# Nanobody variants against head decoration protein D

The target was bacteriophage lambda head decoration protein D, from Cetobacterium.

Target sequence: MDKTLKTDNLFNGYIAPRVVKGVEVEAGTYLRGTAIGEVAGTFKQIGESTYEATTLYGIVANDVTLASKGKVEVYLSGEFNKEALNVKSGANVNDLVIPGRKIGIFIS

Starting nanobody (numbered sequentially, not by an antibody scheme): QVQLVESGGGLVQAGGSLRLSCAASGSISSFLFVGWYRQAPGKQRELVAAIIRNTTIIYADSVKGRFTLSRDNAKNTVYLQMNSLKPEDTAVYYCNVRRNQEYWGQGTQVTVSS

Predicted starting complex, target first:
Amino acid sequence: MDKTLKTDNLFNGYIAPRVVKGVEVEAGTYLRGTAIGEVAGTFKQIGESTYEATTLYGIVANDVTLASKGKVEVYLSGEFNKEALNVKSGANVNDLVIPGRKIGIFIS
Amino acid sequence: QVQLVESGGGLVQAGGSLRLSCAASGSISSFLFVGWYRQAPGKQRELVAAIIRNTTIIYADSVKGRFTLSRDNAKNTVYLQMNSLKPEDTAVYYCNVRRNQEYWGQGTQVTVSS
Repeated sequence: MDKTLKTDNLFNGYIAPRVVKGVEVEAGTYLRGTAIGEVAGTFKQIGESTYEATTLYGIVANDVTLASKGKVEVYLSGEFNKEALNVKSGANVNDLVIPGRKIGIFIS
Repeated sequence: QVQLVESGGGLVQAGGSLRLSCAASGSISSFLFVGWYRQAPGKQRELVAAIIRNTTIIYADSVKGRFTLSRDNAKNTVYLQMNSLKPEDTAVYYCNVRRNQEYWGQGTQVTVSS
């Protein structure tokens, strides 16, 4: 990275890298923008059972419907429009902001 | 704040047809996912059919060719036309929608007698 920054024009000069990882999940429909949580090495949609917003791990990259256990790709970091995110019925998208900020998932 | 009311369930002979309706109450603009799930006694809830992003319609393999999903945006209603019904289609059918939040209906019973 060889870019020089000028102090007057520096507006939080941050370029969030796109990091995508495949995680194993149960059968289900995973929509682009779905929040995925992690508990003890197991990944599920936030809003399922014990998967609260504080378990946030990543954001589903592509729509996929799985008939059985399989892989979904998730963004581990990035800047996301809150209106494009979704959760299961047990959670609220607004609760993702603070946990996300702590792991490089910025929601606005 | 989105409430879903399913209707159209009932008892029908094998080979018969039913049309399920799911009417949304209140104001609805758009959904990322609109579909039907079903749960038979002693089994896990399974996806039957869904419209994703108003463009892609998916069906469970067990219902392809027999069930047709459609949507009437003016009435805020989604329909599941179920033809050539089999006893194994017996289940409670649930309407499900998702945008930022997910909403479920209370379900409607479908019973197919042999």

All structures and binding outcomes here were computed, and none was measured in an assay.

## 1. I52K/R98Y/E102S

In the starting nanobody, Ile52 (CDR2) only grazed the target. Arg98 (CDR3) packed against target Leu31 and Asn86 and hydrogen-bonded to Thr34, Gln45 and Asn86, while Glu102 (CDR3) formed a salt bridge with target Lys88.

The three mutations were predicted to diminish binding sharply, and the starting design remained the running best. No reliable pose emerged. Removing two charged, well-connected side chains may have cost too much.

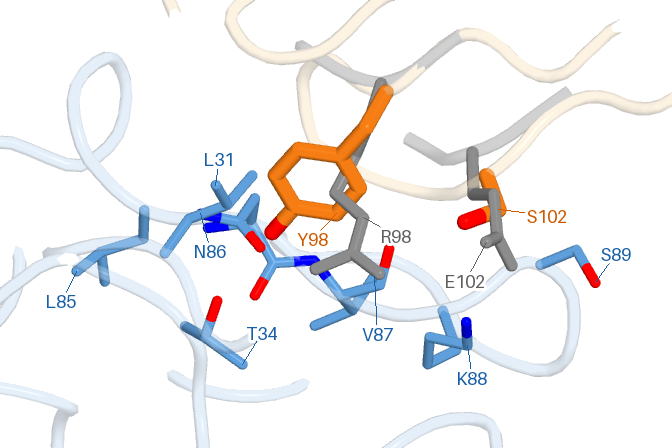
R98Y/E102S overlaid on the earlier pose near target Leu31, Asn86 and Lys88, with old side chains gray, new ones orange and target residues blue. These views use one predicted model apiece and draw its polar contacts as dashes; a bond that most other predictions lack is treated as absent in the text.

## 2. L32F/N100D

Binder Leu32 (CDR1) made little contact. Asn100 (CDR3) hydrogen-bonded to the backbone of target Lys82, Glu83, Leu85 and Val87.

Predicted binding fell steeply, and the variant was dropped. It had no dependable pose, but aspartate lacks asparagine's side-chain hydrogen-bond donor and would plausibly be repelled by backbone carbonyls and target Glu83.

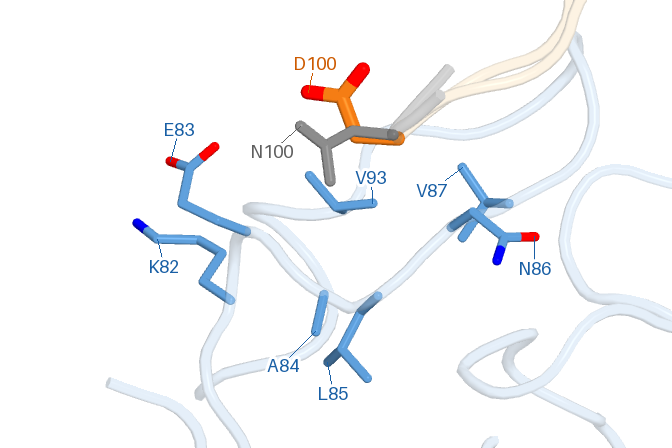
N100D overlaid on the earlier pose near target Lys82, Glu83 and Leu85.

## 3. L32H/F33Y/Q101G

In CDR1, Leu32 brushed target Leu31 and Asn86, and Phe33 rested on target Thr29 and Leu31. Gln101 (CDR3) hydrogen-bonded to the backbone of target Ala91 and Val93.

This combination was predicted to boost binding and became the running best. His32 hydrogen-bonded to target Asn86 and the Glu83 backbone and packed against Ala84 and Asn86. Tyr33 kept the earlier packing, while Gly101 gave up the glutamine's bonds. Binder Arg98 traded its bonds to target Thr34, Gln45 and Asn86 for one to the Thr29 backbone, and Asn100 gained a backbone bond to target Asn86. Histidine's polar ring seemed to suit this patch better than leucine, although its contribution was not isolated.

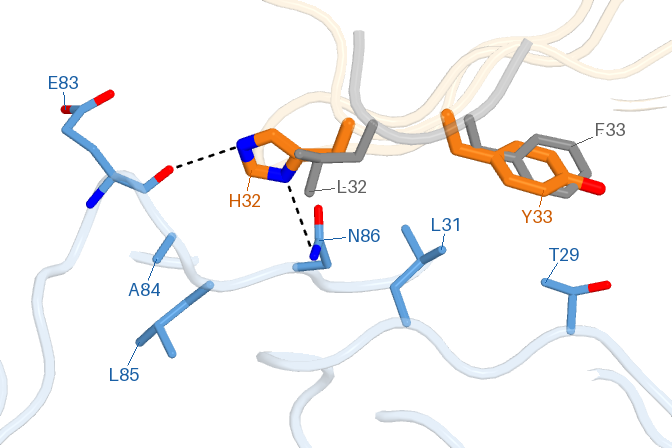
L32H/F33Y beside target Thr29, Leu31, Glu83 and Asn86.

## 4. R53H/E102Q

Binder Arg53 (CDR2) formed a salt bridge with target Asp63 and a hydrogen bond to the target's Arg32 backbone. Glu102 paired with target Lys88 and bonded to the Ser89 backbone.

The pair was predicted to diminish binding greatly and was not kept. Its placement was uncertain, but glutamine is neutral and histidine mostly so, which probably eliminated both salt bridges.

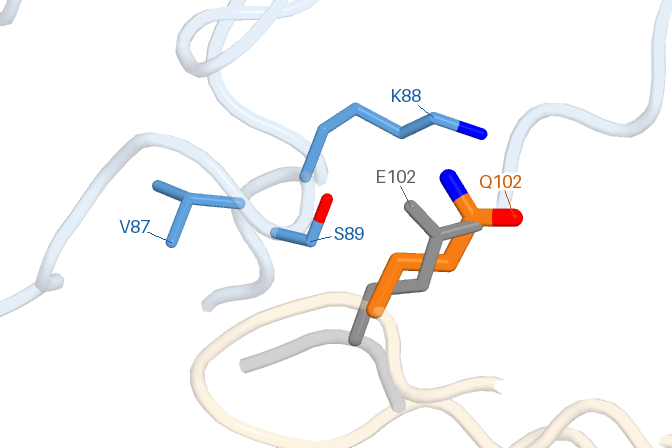
E102Q overlaid on the earlier pose near target Val87, Lys88 and Ser89.

## 5. Y33F/N100Y

Binder Tyr33 lay against target Thr29 and Leu31. Asn100 bonded along the backbone of the target's short helix and following loop, and touched Val93.

A large drop in predicted binding ruled this variant out, and no credible pose was found. Phe33 had fitted in the starting design, so the likelier problem was a bulky ring at position 100, close to the target backbone.

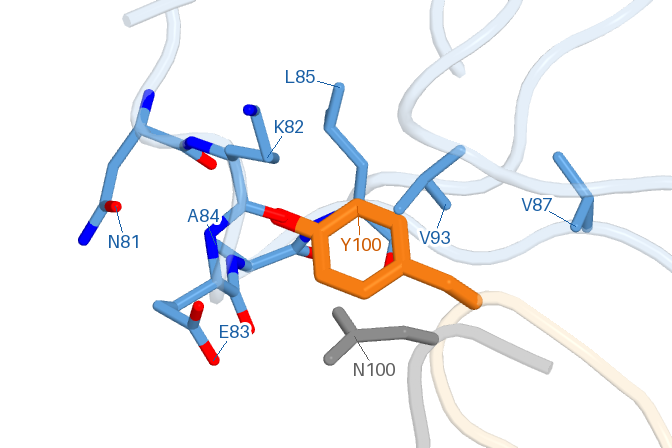
N100Y overlaid on the earlier pose near target Lys82, Glu83 and Val93.

## 6. H32K/R98Q

Binder His32 engaged target Glu83, Ala84 and Asn86. Arg98 bonded to the target's Thr29 backbone and packed on Leu31, but lay near the like-charged Lys88.

These mutations were predicted to diminish binding, so the running best stood. Lys32 bonded to target Asn86 and the Ala84 backbone without the ring's packing, and Gln98 kept only the Leu31 contact. Binder Glu102 gained a bond to target Ser89, but Ile58 lost its packing on target Thr65 and Asn100 its bond to target Asn86. Relieving the charge repulsion apparently did not offset these losses.

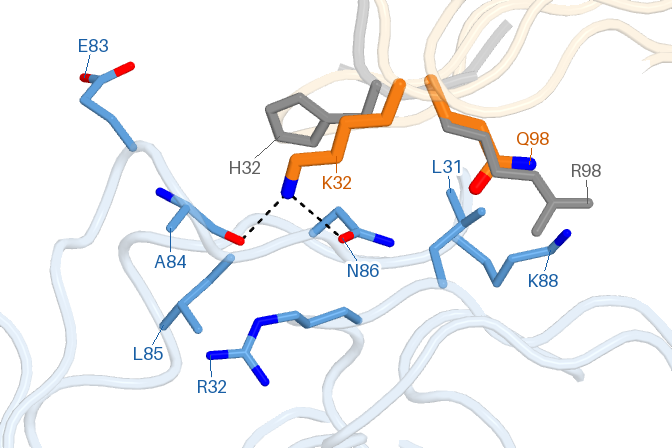
H32K/R98Q beside target Leu31, Ala84, Asn86 and Lys88.

## 7. Y33W/N100D

Binder Tyr33 covered target Thr29 and Leu31, and Asn100 bonded to the target backbone around Glu83 and Leu85.

The variant was rejected, as it was predicted to diminish binding severely. As in variant 2, a design carrying Asp100 could not be placed reliably. This again suggested that an acid suited the site poorly, though the larger Trp33 may have contributed.

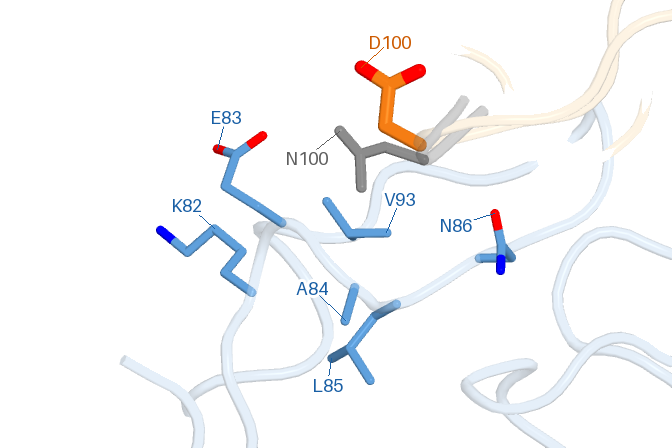
N100D overlaid on the earlier pose near target Glu83, Leu85 and Asn86.

## 8. R53M/N100M/E102D

Binder Arg53 and Glu102 formed salt bridges with target Asp63 and Lys88, respectively, and Asn100 bonded to the target backbone.

Binding was predicted to be far weaker, and the mutations were discarded. No trustworthy pose resulted. Methionine supplies neither a charge nor a side-chain donor, and the shorter Asp102 may not have reached its partner.

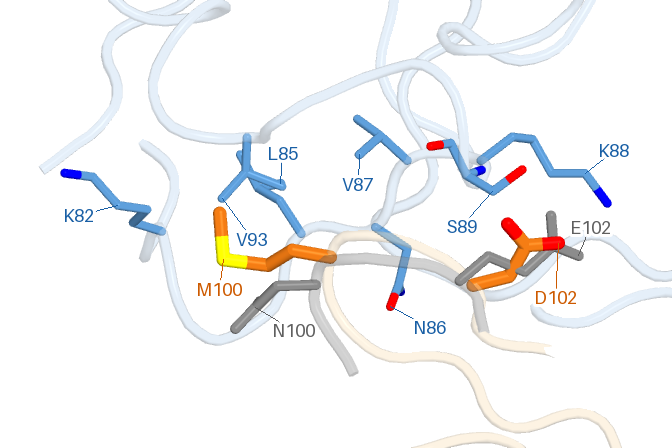
N100M/E102D overlaid on the earlier pose near target Leu85, Lys88 and Ser89.

## 9. N100L/G101I

Binder Asn100 made polar contacts with the target's helix and loop, whereas Gly101 only skimmed target Val87.

Together the mutations were predicted to diminish binding drastically and were not retained. The pose was unresolved. Leucine is close to asparagine in size but cannot form side-chain hydrogen bonds, and the branched Ile101 may have restricted CDR3.

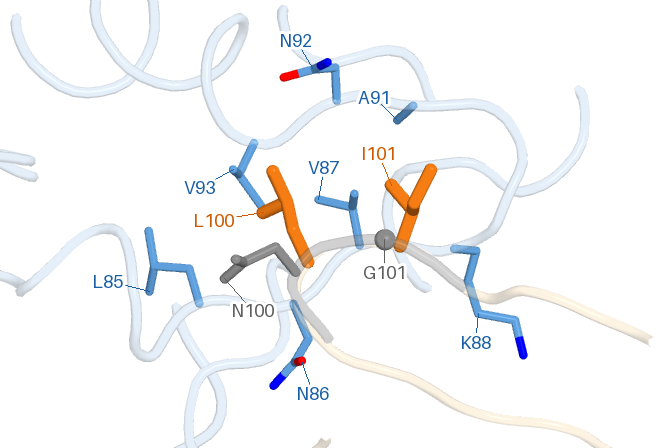
N100L/G101I overlaid on the earlier pose near target Leu85, Val87 and Val93.

## 10. R53H/G101A

Binder Arg53 engaged target Asp63 and the Arg32 backbone, while Gly101 had almost no contact.

The running best stayed in place after a steep decline in predicted binding, with no convincing pose. Loss of the Asp63 salt bridge was a plausible cause, this time with binder Glu102 intact, although Ala101 could also have altered the loop.

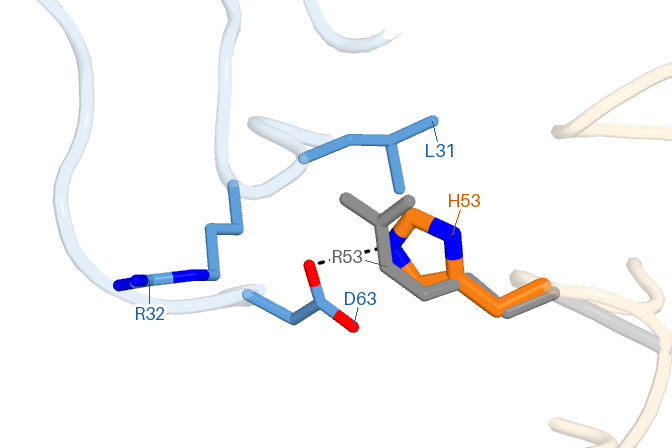
R53H beside target Leu31, Arg32 and Asp63.

## 11. R99K/N100Q

Binder Arg99 (CDR3) lightly touched target Glu83 and Asn86. Asn100 bonded to the backbone of target Lys82, Glu83, Leu85, Asn86 and Val87.

The two mutations were predicted to boost binding, and this variant became the running best. Lys99 stayed peripheral. Gln100 packed against target Glu83 and Val93, and its main chain hydrogen-bonded to those of Leu85 and Val87. The longer neutral amide may have fitted the site better, even though several of asparagine's bonds were gone. Neither mutation was tested alone.

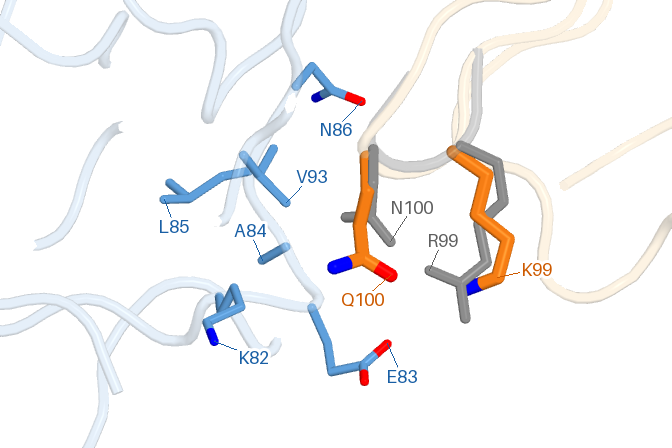
R99K/N100Q beside target Glu83, Leu85, Asn86 and Val93.

## 12. Y33F/G101L/E102Y

Binder Tyr33 packed on target Thr29 and Leu31, Gly101 grazed target Val87, and Glu102 held target Lys88 and Ser89.

This set was predicted to diminish binding heavily and was set aside. No pose could be assigned with confidence. Tyr102 could not have kept the salt bridge, and two larger neighboring side chains may have crowded the target loop.

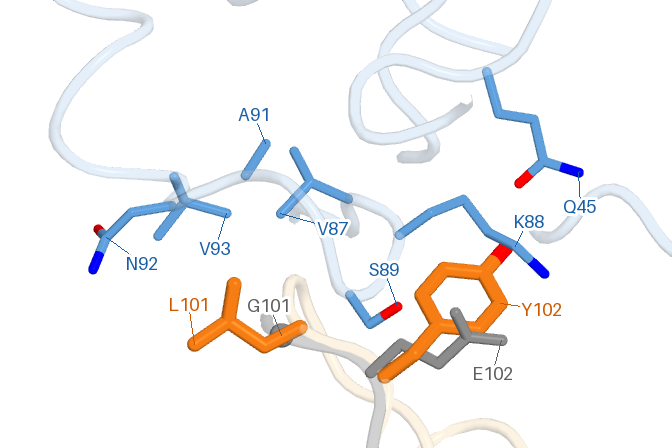
G101L/E102Y overlaid on the earlier pose near target Val87, Lys88 and Ser89.

## 13. Y33R/R53D

Binder Tyr33 sat on target Thr29 and Leu31, and Arg53 now made only its salt bridge with target Asp63.

Predicted binding dropped far below that of the running best, which was retained. The variant lacked a reliable pose. Asp53 would have faced another acid, and Arg33 would have brought charge to a largely nonpolar contact.

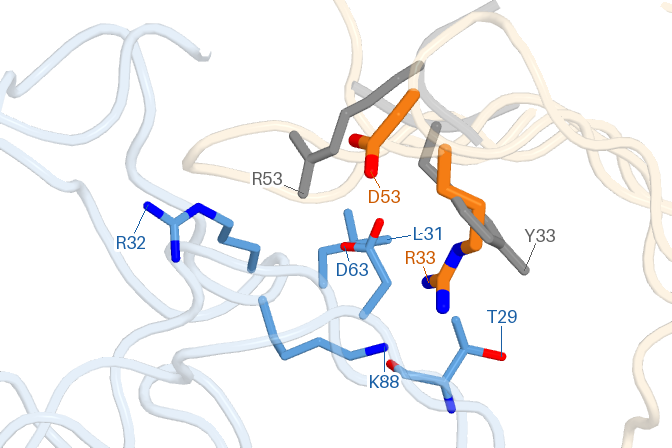
Y33R/R53D overlaid on the earlier pose near target Thr29, Leu31 and Asp63.

## 14. Y33F/R53E

The mutations replaced binder Tyr33, which contacted target Thr29 and Leu31, and Arg53, the partner of target Asp63.

They were predicted to diminish binding sharply and went no further. The pose was again uncertain. With an aromatic ring preserved at position 33, charge reversal opposite Asp63 was the more probable cause.

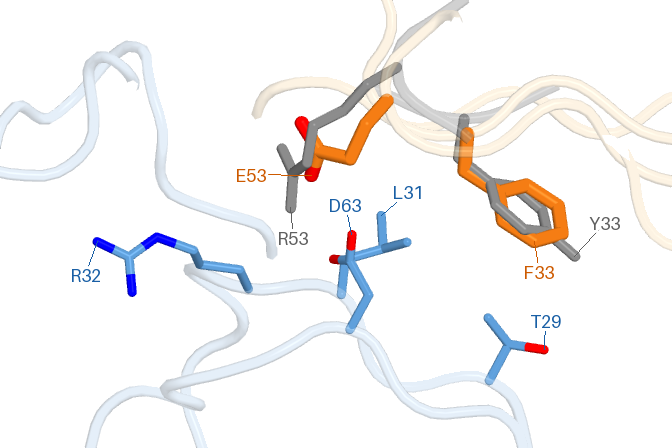
Y33F/R53E overlaid on the earlier pose near target Thr29, Leu31 and Asp63.

## 15. R98K/K99N

Binder Arg98 bonded to the target's Thr29 backbone and leaned on Leu31, while Lys99 scarcely reached target Asn86.

The predicted loss of binding was large, and the variant was not adopted. Lys98 kept the Leu31 packing but not the hydrogen bond, Asn99 remained marginal, and binder Glu102 lost its salt bridge with target Lys88. Positive charge alone seemed unable to replace arginine's reach and broad guanidinium group.

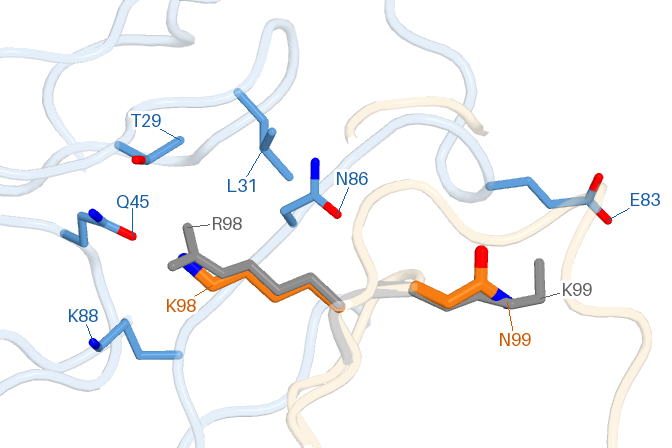
R98K/K99N beside target Thr29, Leu31, Asn86 and Lys88.

## 16. H32L/R98Y/Q100G

Binder His32 bonded to target Glu83 and Asn86, Arg98 contacted target Thr29 and Leu31, and Gln100 packed on target Glu83 and Val93.

The triple mutation was predicted to diminish binding greatly, leaving the running best unchanged. No dependable pose remained. Leu32 could not supply histidine's hydrogen bonds, nor Gly100 glutamine's packing, and Tyr98 had also accompanied a large predicted loss in variant 1.

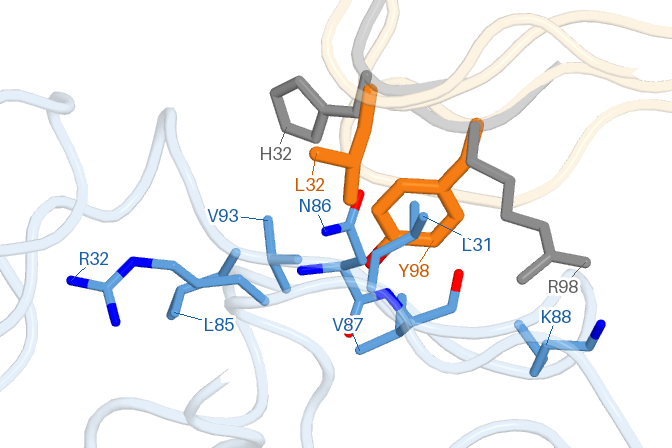
H32L/R98Y overlaid on the earlier pose near target Leu31, Asn86 and Lys88.

## 17. H32I/R53W/E102T

Binder His32 bonded to target Asn86 and the Glu83 backbone, while Arg53 and Glu102 paired with target Asp63 and Lys88.

Much weaker predicted binding excluded this variant, which could not be positioned reliably. The replacements probably removed both salt bridges and the histidine's hydrogen bonds at once.

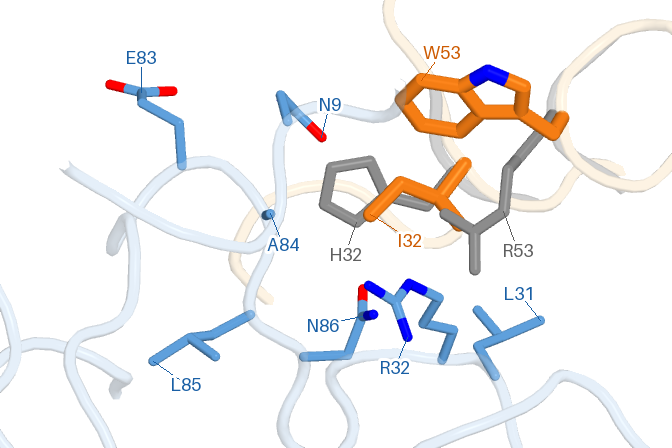
H32I/R53W overlaid on the earlier pose near target Leu31, Glu83 and Asn86.

## 18. H32Y/R98D/K99S

Binder His32 nestled against target Ala84 and Asn86, Arg98 lay on target Leu31 near Lys88, and Lys99 contributed little contact.

These mutations were predicted to diminish binding severely and were abandoned. There was no credible pose. Although Asp98 might have complemented Lys88, it was probably too short to preserve arginine's contacts, and Tyr32 may have been too large.

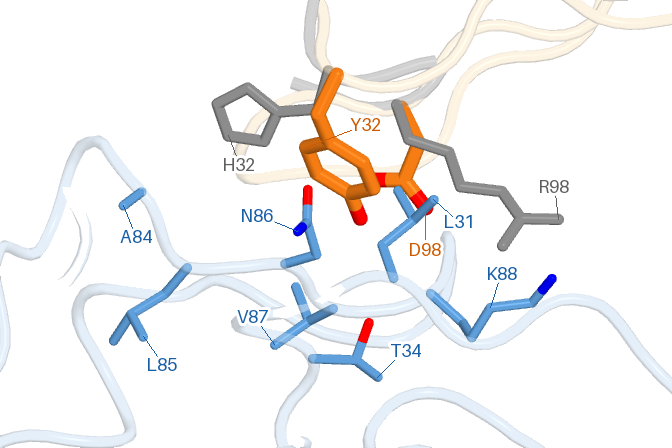
H32Y/R98D overlaid on the earlier pose near target Leu31, Asn86 and Lys88.

## 19. Y33F/R98K

Binder Tyr33 and Arg98 both packed on target Leu31. Tyr33 also touched target Thr29, whose backbone accepted a hydrogen bond from Arg98.

The pair was predicted to diminish binding strongly and was not kept. Phe33 reproduced the tyrosine's packing, while Lys98 again lacked the Thr29 bond. This pointed toward position 98, but the contacts did not fully explain so large a decline.

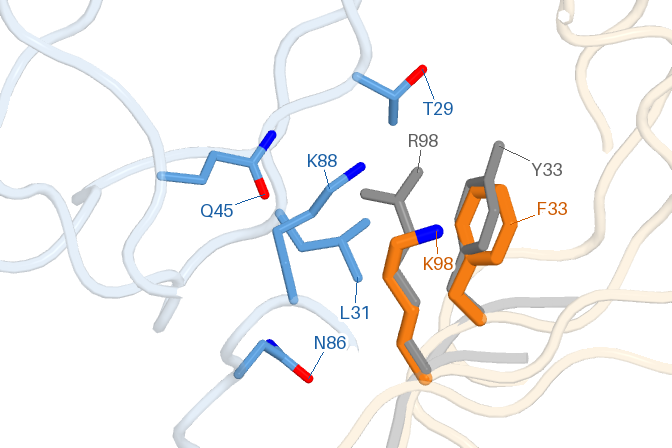
Y33F/R98K beside target Thr29, Leu31 and Lys88.

## Final design and target preferences

Variant 11 was the best overall, carrying L32H/F33Y/R99K/N100Q/Q101G. It was predicted to bind far better than the starting nanobody, with moderate confidence in the modelled interface.

Final sequence: QVQLVESGGGLVQAGGSLRLSCAASGSISSFHYVGWYRQAPGKQRELVAAIIRNTTIIYADSVKGRFTLSRDNAKNTVYLQMNSLKPEDTAVYYCNVRKQGEYWGQGTQVTVSS

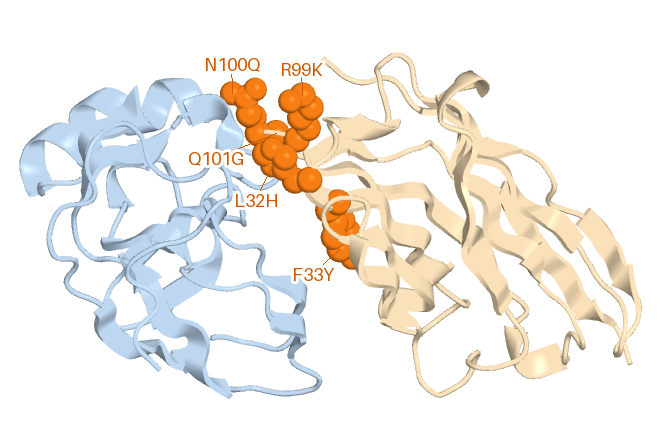
The final complex, with the target pale blue, the binder pale orange and side chains that differ from the start as orange spheres.

Every variant combined mutations, so preferences at single positions remained inferences. The predictions favored two salt bridges, from binder Arg53 to target Asp63 and from binder Glu102 to target Lys88. Along the target's short helix and following loop, they favored neutral polar residues: histidine at binder position 32, bonding to Glu83 and Asn86, and an amide at position 100, where glutamine packed on Glu83 and Val93.

At target Thr29 and Leu31, the predictions favored an aromatic ring at binder position 33, tyrosine in the best design, and arginine at 98 despite the nearby Lys88. Binder Ile52 and Ile58 added packing on target Asp63 and Thr65, while Lys99 and Gly101 made little contact.

The predictions argued against neutralizing or reversing the charge at binder position 53, neutralizing or shortening Glu102, and replacing Arg98, even with lysine. They also disfavored acidic, aromatic, aliphatic or glycine residues at position 100 and hydrophobic replacements at 32 and 101.